Client: A glutamine sits on a helix of my target, an FMN reductase from Bacteroidota, with a histidine one turn away. I am considering a 67-residue minibinder against this protein.

The target is: MSKTAVIFGSSRSEGNTASLAHYIGQQLIAPVFAVGEVSIAPYHYEHIYPAEDGYYALMEQLVKYDRWIMLTPVYWYTMSAQLKLFWDRKSDLLRVRKDLGGKLSGTKLWVICCSSDASEYDHFFTPFRLSAAYLNMDYQNDLHLWGGRVVALMPEVKMRLDAWLEKEFS

The starting binder is: SREEAENYLQSLVNLAEKFTEEEIEERLKRYFEHFPDLTDEELEELADMLAEKNQRVLKVFERVRAQ

Predicted structure:
Amino acid sequence: MSKTAVIFGSSRSEGNTASLAHYIGQQLIAPVFAVGEVSIAPYHYEHIYPAEDGYYALMEQLVKYDRWIMLTPVYWYTMSAQLKLFWDRKSDLLRVRKDLGGKLSGTKLWVICCSSDASEYDHFFTPFRLSAAYLNMDYQNDLHLWGGRVVALMPEVKMRLDAWLEKEFS
Amino acid sequence: SREEAENYLQSLVNLAEKFTEEEIEERLKRYFEHFPDLTDEELEELADMLAEKNQRVLKVFERVRAQ
Repeated sequence: MSKTAVIFGSSRSEGNTASLAHYIGQQLIAPVFAVGEVSIAPYHYEHIYPAEDGYYALMEQLVKYDRWIMLTPVYWYTMSAQLKLFWDRKSDLLRVRKDLGGKLSGTKLWVICCSSDASEYDHFFTPFRLSAAYLNMDYQNDLHLWGGRVVALMPEVKMRLDAWLEKEFS
Repeated sequence: SREEAENYLQSLVNLAEKFTEEEIEERLKRYFEHFPDLTDEELEELADMLAEKNQRVLKVFERVRAQ
């Protein structure tokens, strides 16, 4: 059965990205995973991590979901540091936890970025598409949303997002 | 699952200030339809969580639960 997880990484647990993630979770009746609230150490060549490192426990939950929607604000033309920590640790899944890495194969991926202005970020999603291909994930589509702190809850943005979700997840 | 049901309620709590009471009620009706197999014990545990986190959501949760 198809199961959807909403995953977001931002510098704040209560910001525009977080609000958008929770709204999507409400619309799709899907759990929301805030990776910035999990202790995730940066990737280490020798795979040595503090006892409180939570990456593998998080991944053990996430591989139960074959549909991932990842959200990030645009920080300096790329993903947040919090999401980047999560994404970089995929290297461990190719070596020390191949059992988890193998479970990503065929997982469908959508990516949403959020910014305050309507600037176009021509290459923003390329790292996600390339990473997904490398992991044998099935990259579906992406979306750029913009406008102040409450853009996700403004009626026009809400209506566009709801239509996009229906199109992508119906 | 009980864990997914809890995650959904936490998500609603995080949005509660952005929703009217009517919007919260609509979402909780969908919630009970989606998680029909929660036991009375599980529902009490979830209500206790809401009591600590958001009284406004708790009020509507108990109202919808009672119908």

Consultant: Those are target Q26 and H22. All structures and binding effects here come from computation rather than measurement. The starting binder has no reliable placement, and each trial is compared with the incumbent, the best design so far.

Client: What does Y8K do, in the binder's first helix?

Consultant: It ranks worse. A flexible, charged lysine replaces an aromatic ring, but neither design docks convincingly, so contacts cannot explain why.

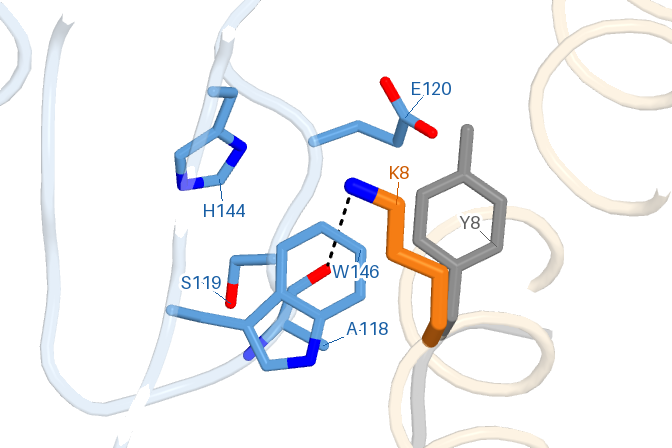
Y8K near target H144 and W146, with the old binder overlaid on the new pose, the old side chain gray, the new orange and target residues blue. These views use one predicted model apiece and draw its polar contacts as dashes; the text goes by what most predictions agree on, which may be fewer bonds.

Client: And Q10N+N14A, in the same helix?

Consultant: Predicted binding is stronger, and this becomes the incumbent. A pose emerges with binder A14 against target H22, while N10 makes no lasting contact. A small methyl group may let the helix approach the histidine, though the two substitutions cannot be separated.

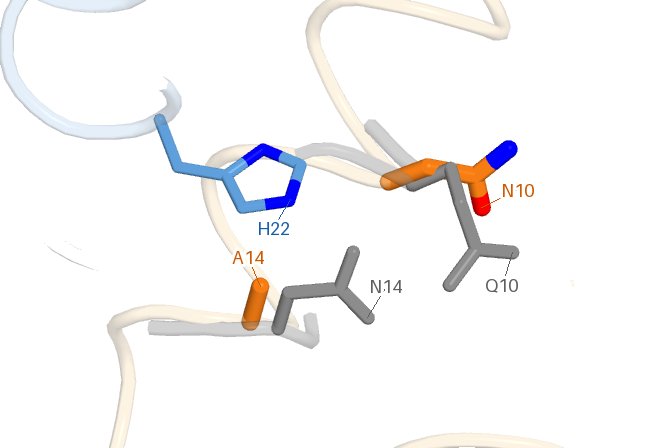
Q10N+N14A with target H22.

Client: Next is N7R+K18F.

Consultant: Predicted affinity increases greatly, and both are kept. Binder R7 retains asparagine's contact with target P31 and hydrogen bond to the V32 backbone, and also reaches target F33. Binder F18 lies against target V151 and A152, where lysine touched L153. Both plausibly cover more nonpolar surface, although binder F35 loses target I29.

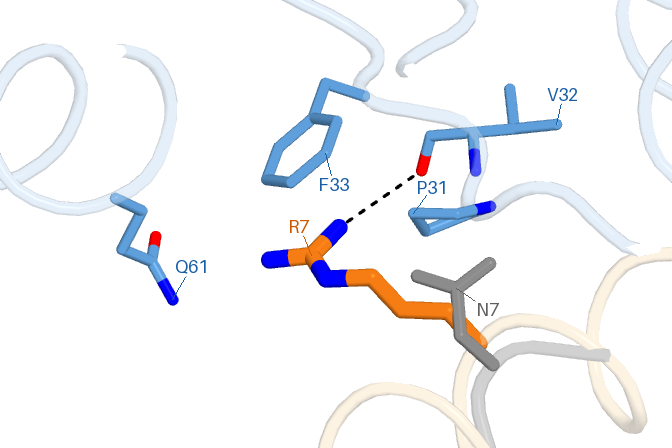
N7R with target P31, V32, F33 and Q61.

Client: What about R7F+L12N?

Consultant: Computed binding goes down sharply, and the pose becomes uncertain. Phenylalanine lacks arginine's side-chain donor for the target V32 backbone, and asparagine is shorter and more polar than the leucine resting on target Q26. Either could be responsible.

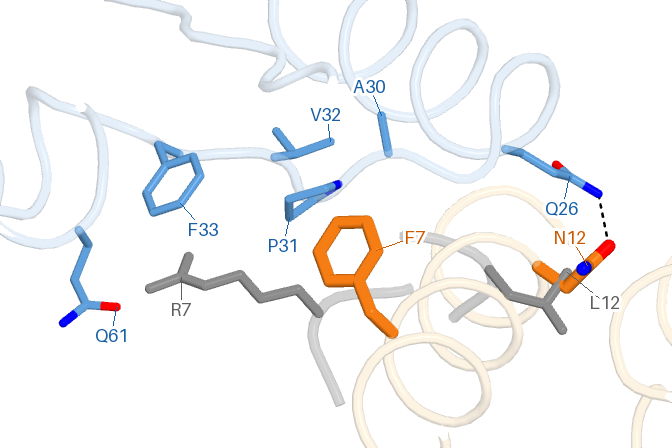
R7F+L12N with target Q26, P31, V32 and F33.

Client: Does E33D, in the binder's second helix, matter?

Consultant: The ranking is essentially unchanged, so E33 stays. Neither acid holds a target contact. Elsewhere, binder F18 shifts from target A152 toward V150 and L153, and binder R30 bonds to the target Q26 backbone, without evident benefit.

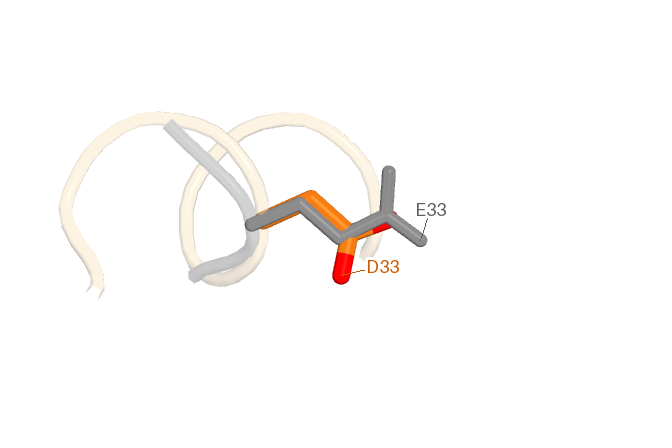
E33D, with no target residue near enough to draw.

Client: How does E3H+F18D fare?

Consultant: Predicted binding is weaker. Histidine drops binder E3's hydrogen bond to target Q61, and binder R30 leaves target I29. Aspartate touches target L153 in place of phenylalanine's V151 and A152, putting a charge beside a nonpolar patch, which is probably unfavorable.

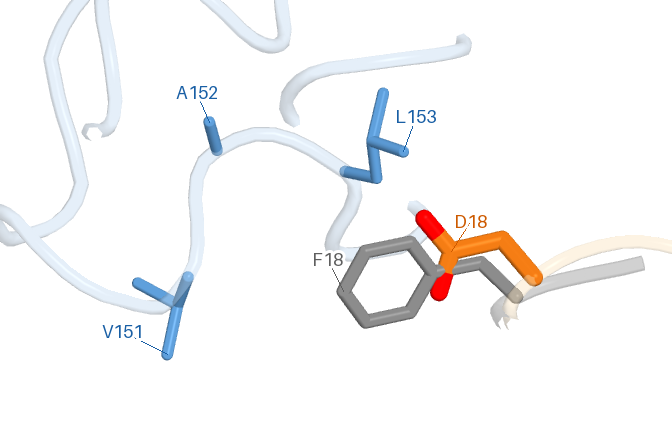
F18D with target V151, A152 and L153.

Client: Suppose we take L15I+H34I.

Consultant: That ranks far worse. Binder L15 sits against target S19, H22 and Y23; isoleucine trades S19 for Q26. Binder I34 only grazes target I29, which histidine packed against, and binder E4 loses its salt bridge to target K3 and packing on Y65. Branching near the backbone may unsettle the fit.

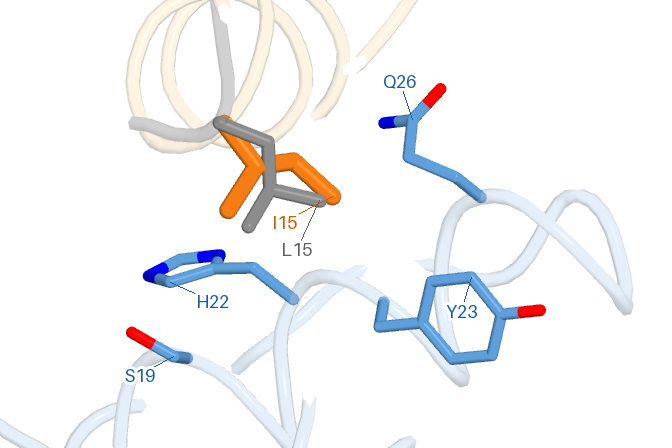
L15I with target S19, H22, Y23 and Q26.

Client: And L12K+L15E?

Consultant: Predicted affinity decreases steeply, with no dependable pose. The leucines covered target Q26 and the S19, H22 and Y23 patch. Burying charges there would likely cost too much lost hydration.

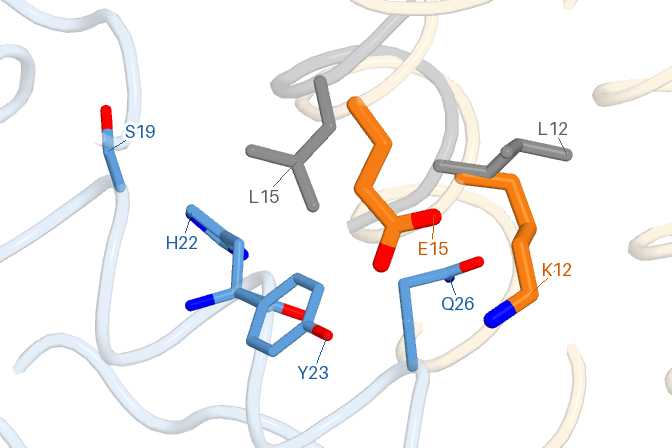
L12K+L15E overlaid on the earlier pose, with target S19, H22, Y23 and Q26.

Client: What happens with Y31F, in the second helix?

Consultant: Computed binding goes up, giving a new incumbent. Neither ring makes steady target contact, but binder R30 gains a hydrogen bond to the target Q26 backbone, and binder F35 returns to target I29. Removing the hydroxyl may help the binder's own packing. The R30 bond also appeared with E33D, so it is unlikely to be the whole explanation.

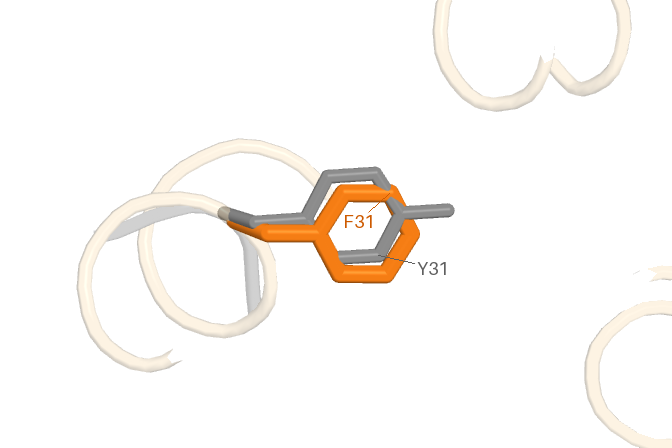
Y31F, with no target residue near enough to draw.

Client: Then E4P+R27K, one in each helix?

Consultant: Predicted binding is much weaker. Proline gives up binder E4's salt bridge to target K3 and hydrogen bond to Y65, and may distort the helix. Lysine merely brushes target Q26 and Q27, both of which arginine hydrogen-bonded. Binder L15, R30 and F35 also lose contacts, despite new bonds from binder E3 to target Q61 and binder Y8 to target Q26.

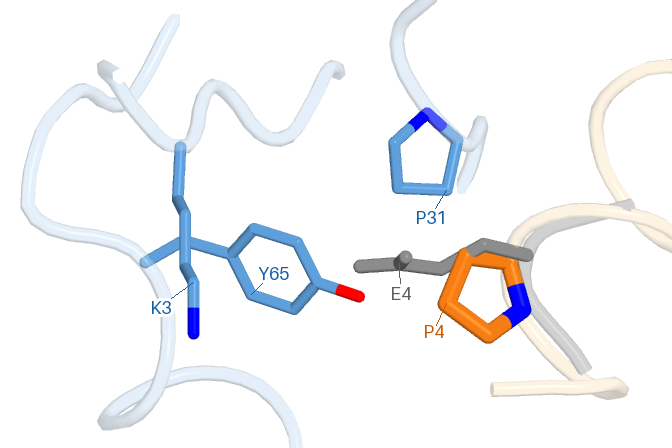
E4P with target K3, P31 and Y65.

Client: Where does Y8H+R27L land?

Consultant: It ranks much worse and has no trustworthy placement. Binder Y8 packed against target Q26 and I29, with its backbone bonded to Q26. Histidine offers a smaller ring, and leucine cannot make arginine's bonds to the two target glutamines, so both may contribute.

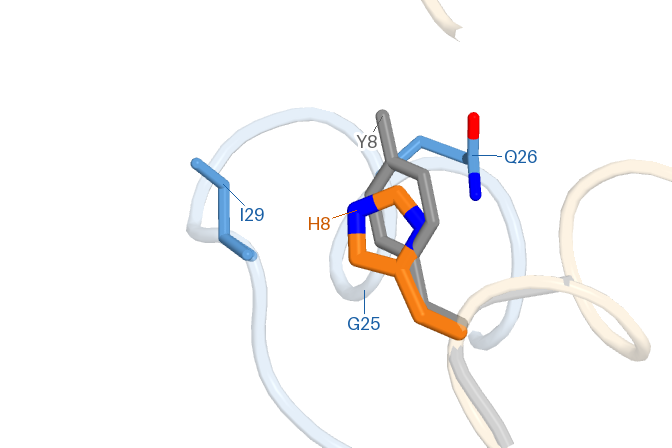
Y8H overlaid on the earlier pose, with target G25, Q26 and I29.

Client: What of S11W alone?

Consultant: Computed binding drops heavily, and the docking becomes unreliable. Binder S11 hydrogen-bonds to target H22 and nestles against H22 and Q26. Tryptophan removes that hydroxyl and probably cannot fit the space.

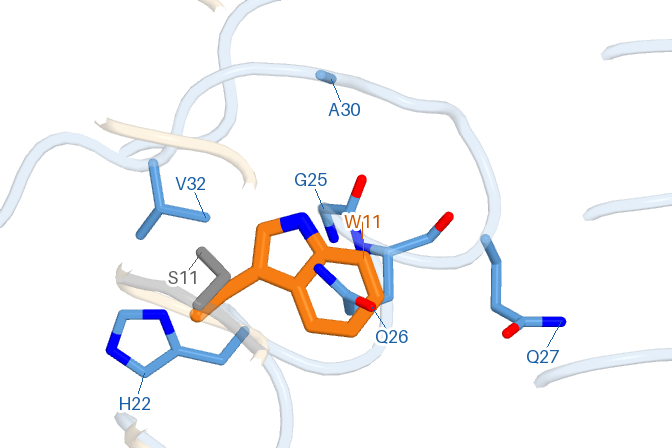
S11W overlaid on the earlier pose, with target H22, G25 and Q26.

Client: And S11L+F18Y?

Consultant: Predicted affinity decreases greatly, again without a clear pose. Leucine is also larger than serine and cannot hydrogen-bond to target H22, consistent with a tight polar spot. Tyrosine adds a hydroxyl near target V151 and A152, but its share is unknown.

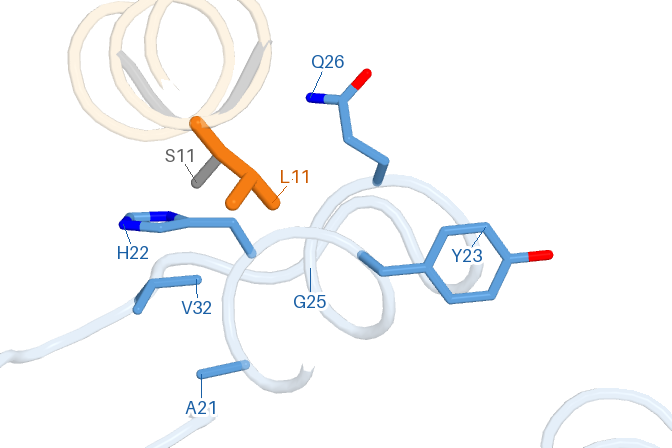
S11L overlaid on the earlier pose, with target H22, G25 and Q26.

Client: How about H34V?

Consultant: The design ranks worse. Valine still touches target I29, as histidine did, but binder F35 loses I29 and binder R30 loses the target Q26 backbone. Histidine may hold its neighbors in place better than a branched side chain does.

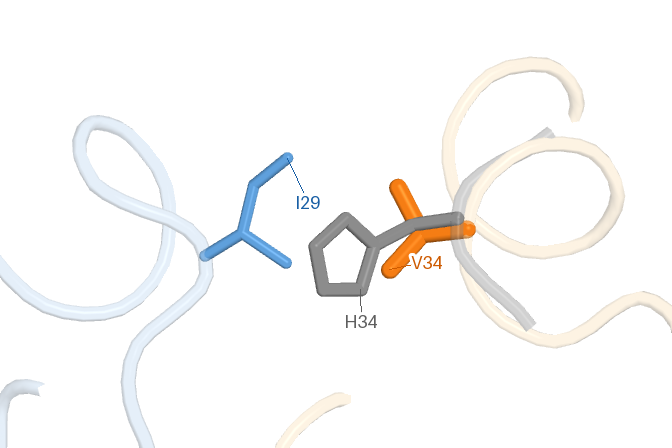
H34V with target I29.

Client: What follows from R27Q+F35A?

Consultant: Predicted binding is far weaker, and no convincing pose remains. Glutamine can hydrogen-bond but lacks arginine's reach toward target Q26 and Q27. Alanine removes the ring that the binder's loop laid on target I29. Either loss could matter.

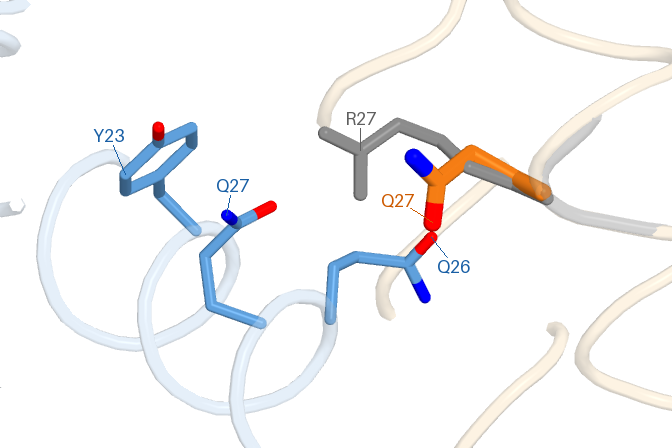
R27Q overlaid on the earlier pose, with target Y23, Q26 and Q27.

Client: And F18V by itself?

Consultant: Computed binding goes down. Valine keeps target A152 but loses V151, even as binder E3 bonds to target Q61 and binder R27 packs against target Q26. Being nonpolar seems insufficient here, and the ring's size appears to count.

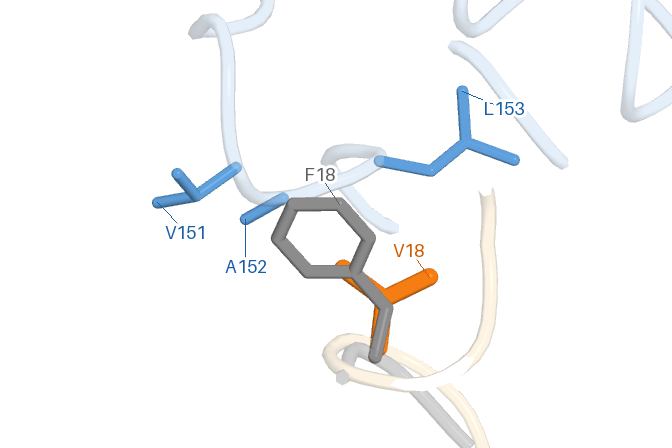
F18V with target V151, A152 and L153.

Client: What does E3D do?

Consultant: Predicted affinity increases, and it becomes the incumbent. Binder E3 had no steady contact in the previous incumbent, and the shorter D3 only skims target Q61. So faint a contact does not explain the gain.

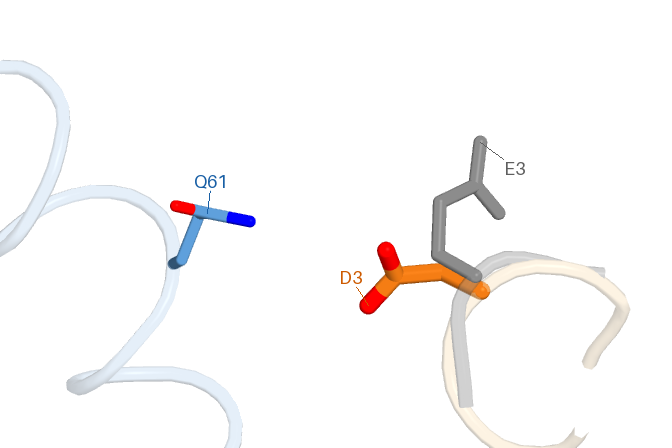
E3D with target Q61.

Client: Which design is best overall?

Consultant: The one carrying E3D+N7R+Q10N+N14A+K18F+Y31F, which ranks far better than the start and has a confidently predicted interface.

Its sequence is: SRDEAERYLNSLVALAEFFTEEEIEERLKRFFEHFPDLTDEELEELADMLAEKNQRVLKVFERVRAQ

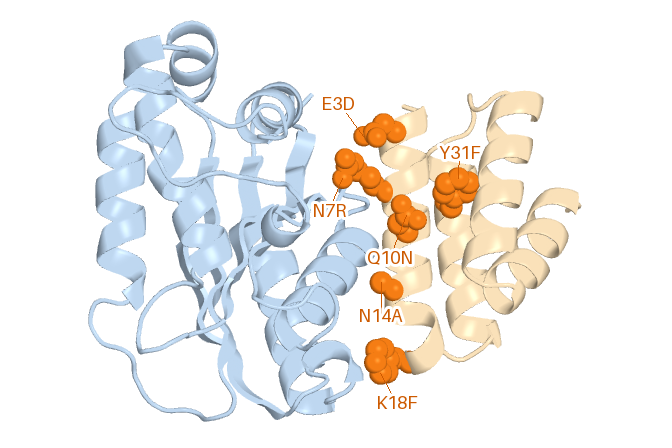
The final complex, with the target pale blue, the binder pale orange and side chains that differ from the start as orange spheres.

Client: So what does this target want from a binder?

Consultant: The predictions favor surrounding target Q26. From the binder's first helix, aromatic Y8, small polar S11 and nonpolar L12 close around it, while S11, little A14 and L15 meet target H22. From the second helix, the long arginines R27 and R30 hydrogen-bond to target Q26 and Q27, and the rings of H34 and loop residue F35 cover target I29.

At the edges, they favor an acid at binder position 4 for target K3 and Y65, arginine at 7 for target P31, V32 and F33, and a large nonpolar ring at 18, which ends up against target V150 and L153. Phenylalanine at 31 and aspartate at 3 help for less clear reasons.

The clearest things to avoid are bulk at binder position 11 and valine at 18 or 34. Evidence from paired substitutions also argues against charges at 12 and 15, proline at 4, and replacing the arginines at 7 and 27.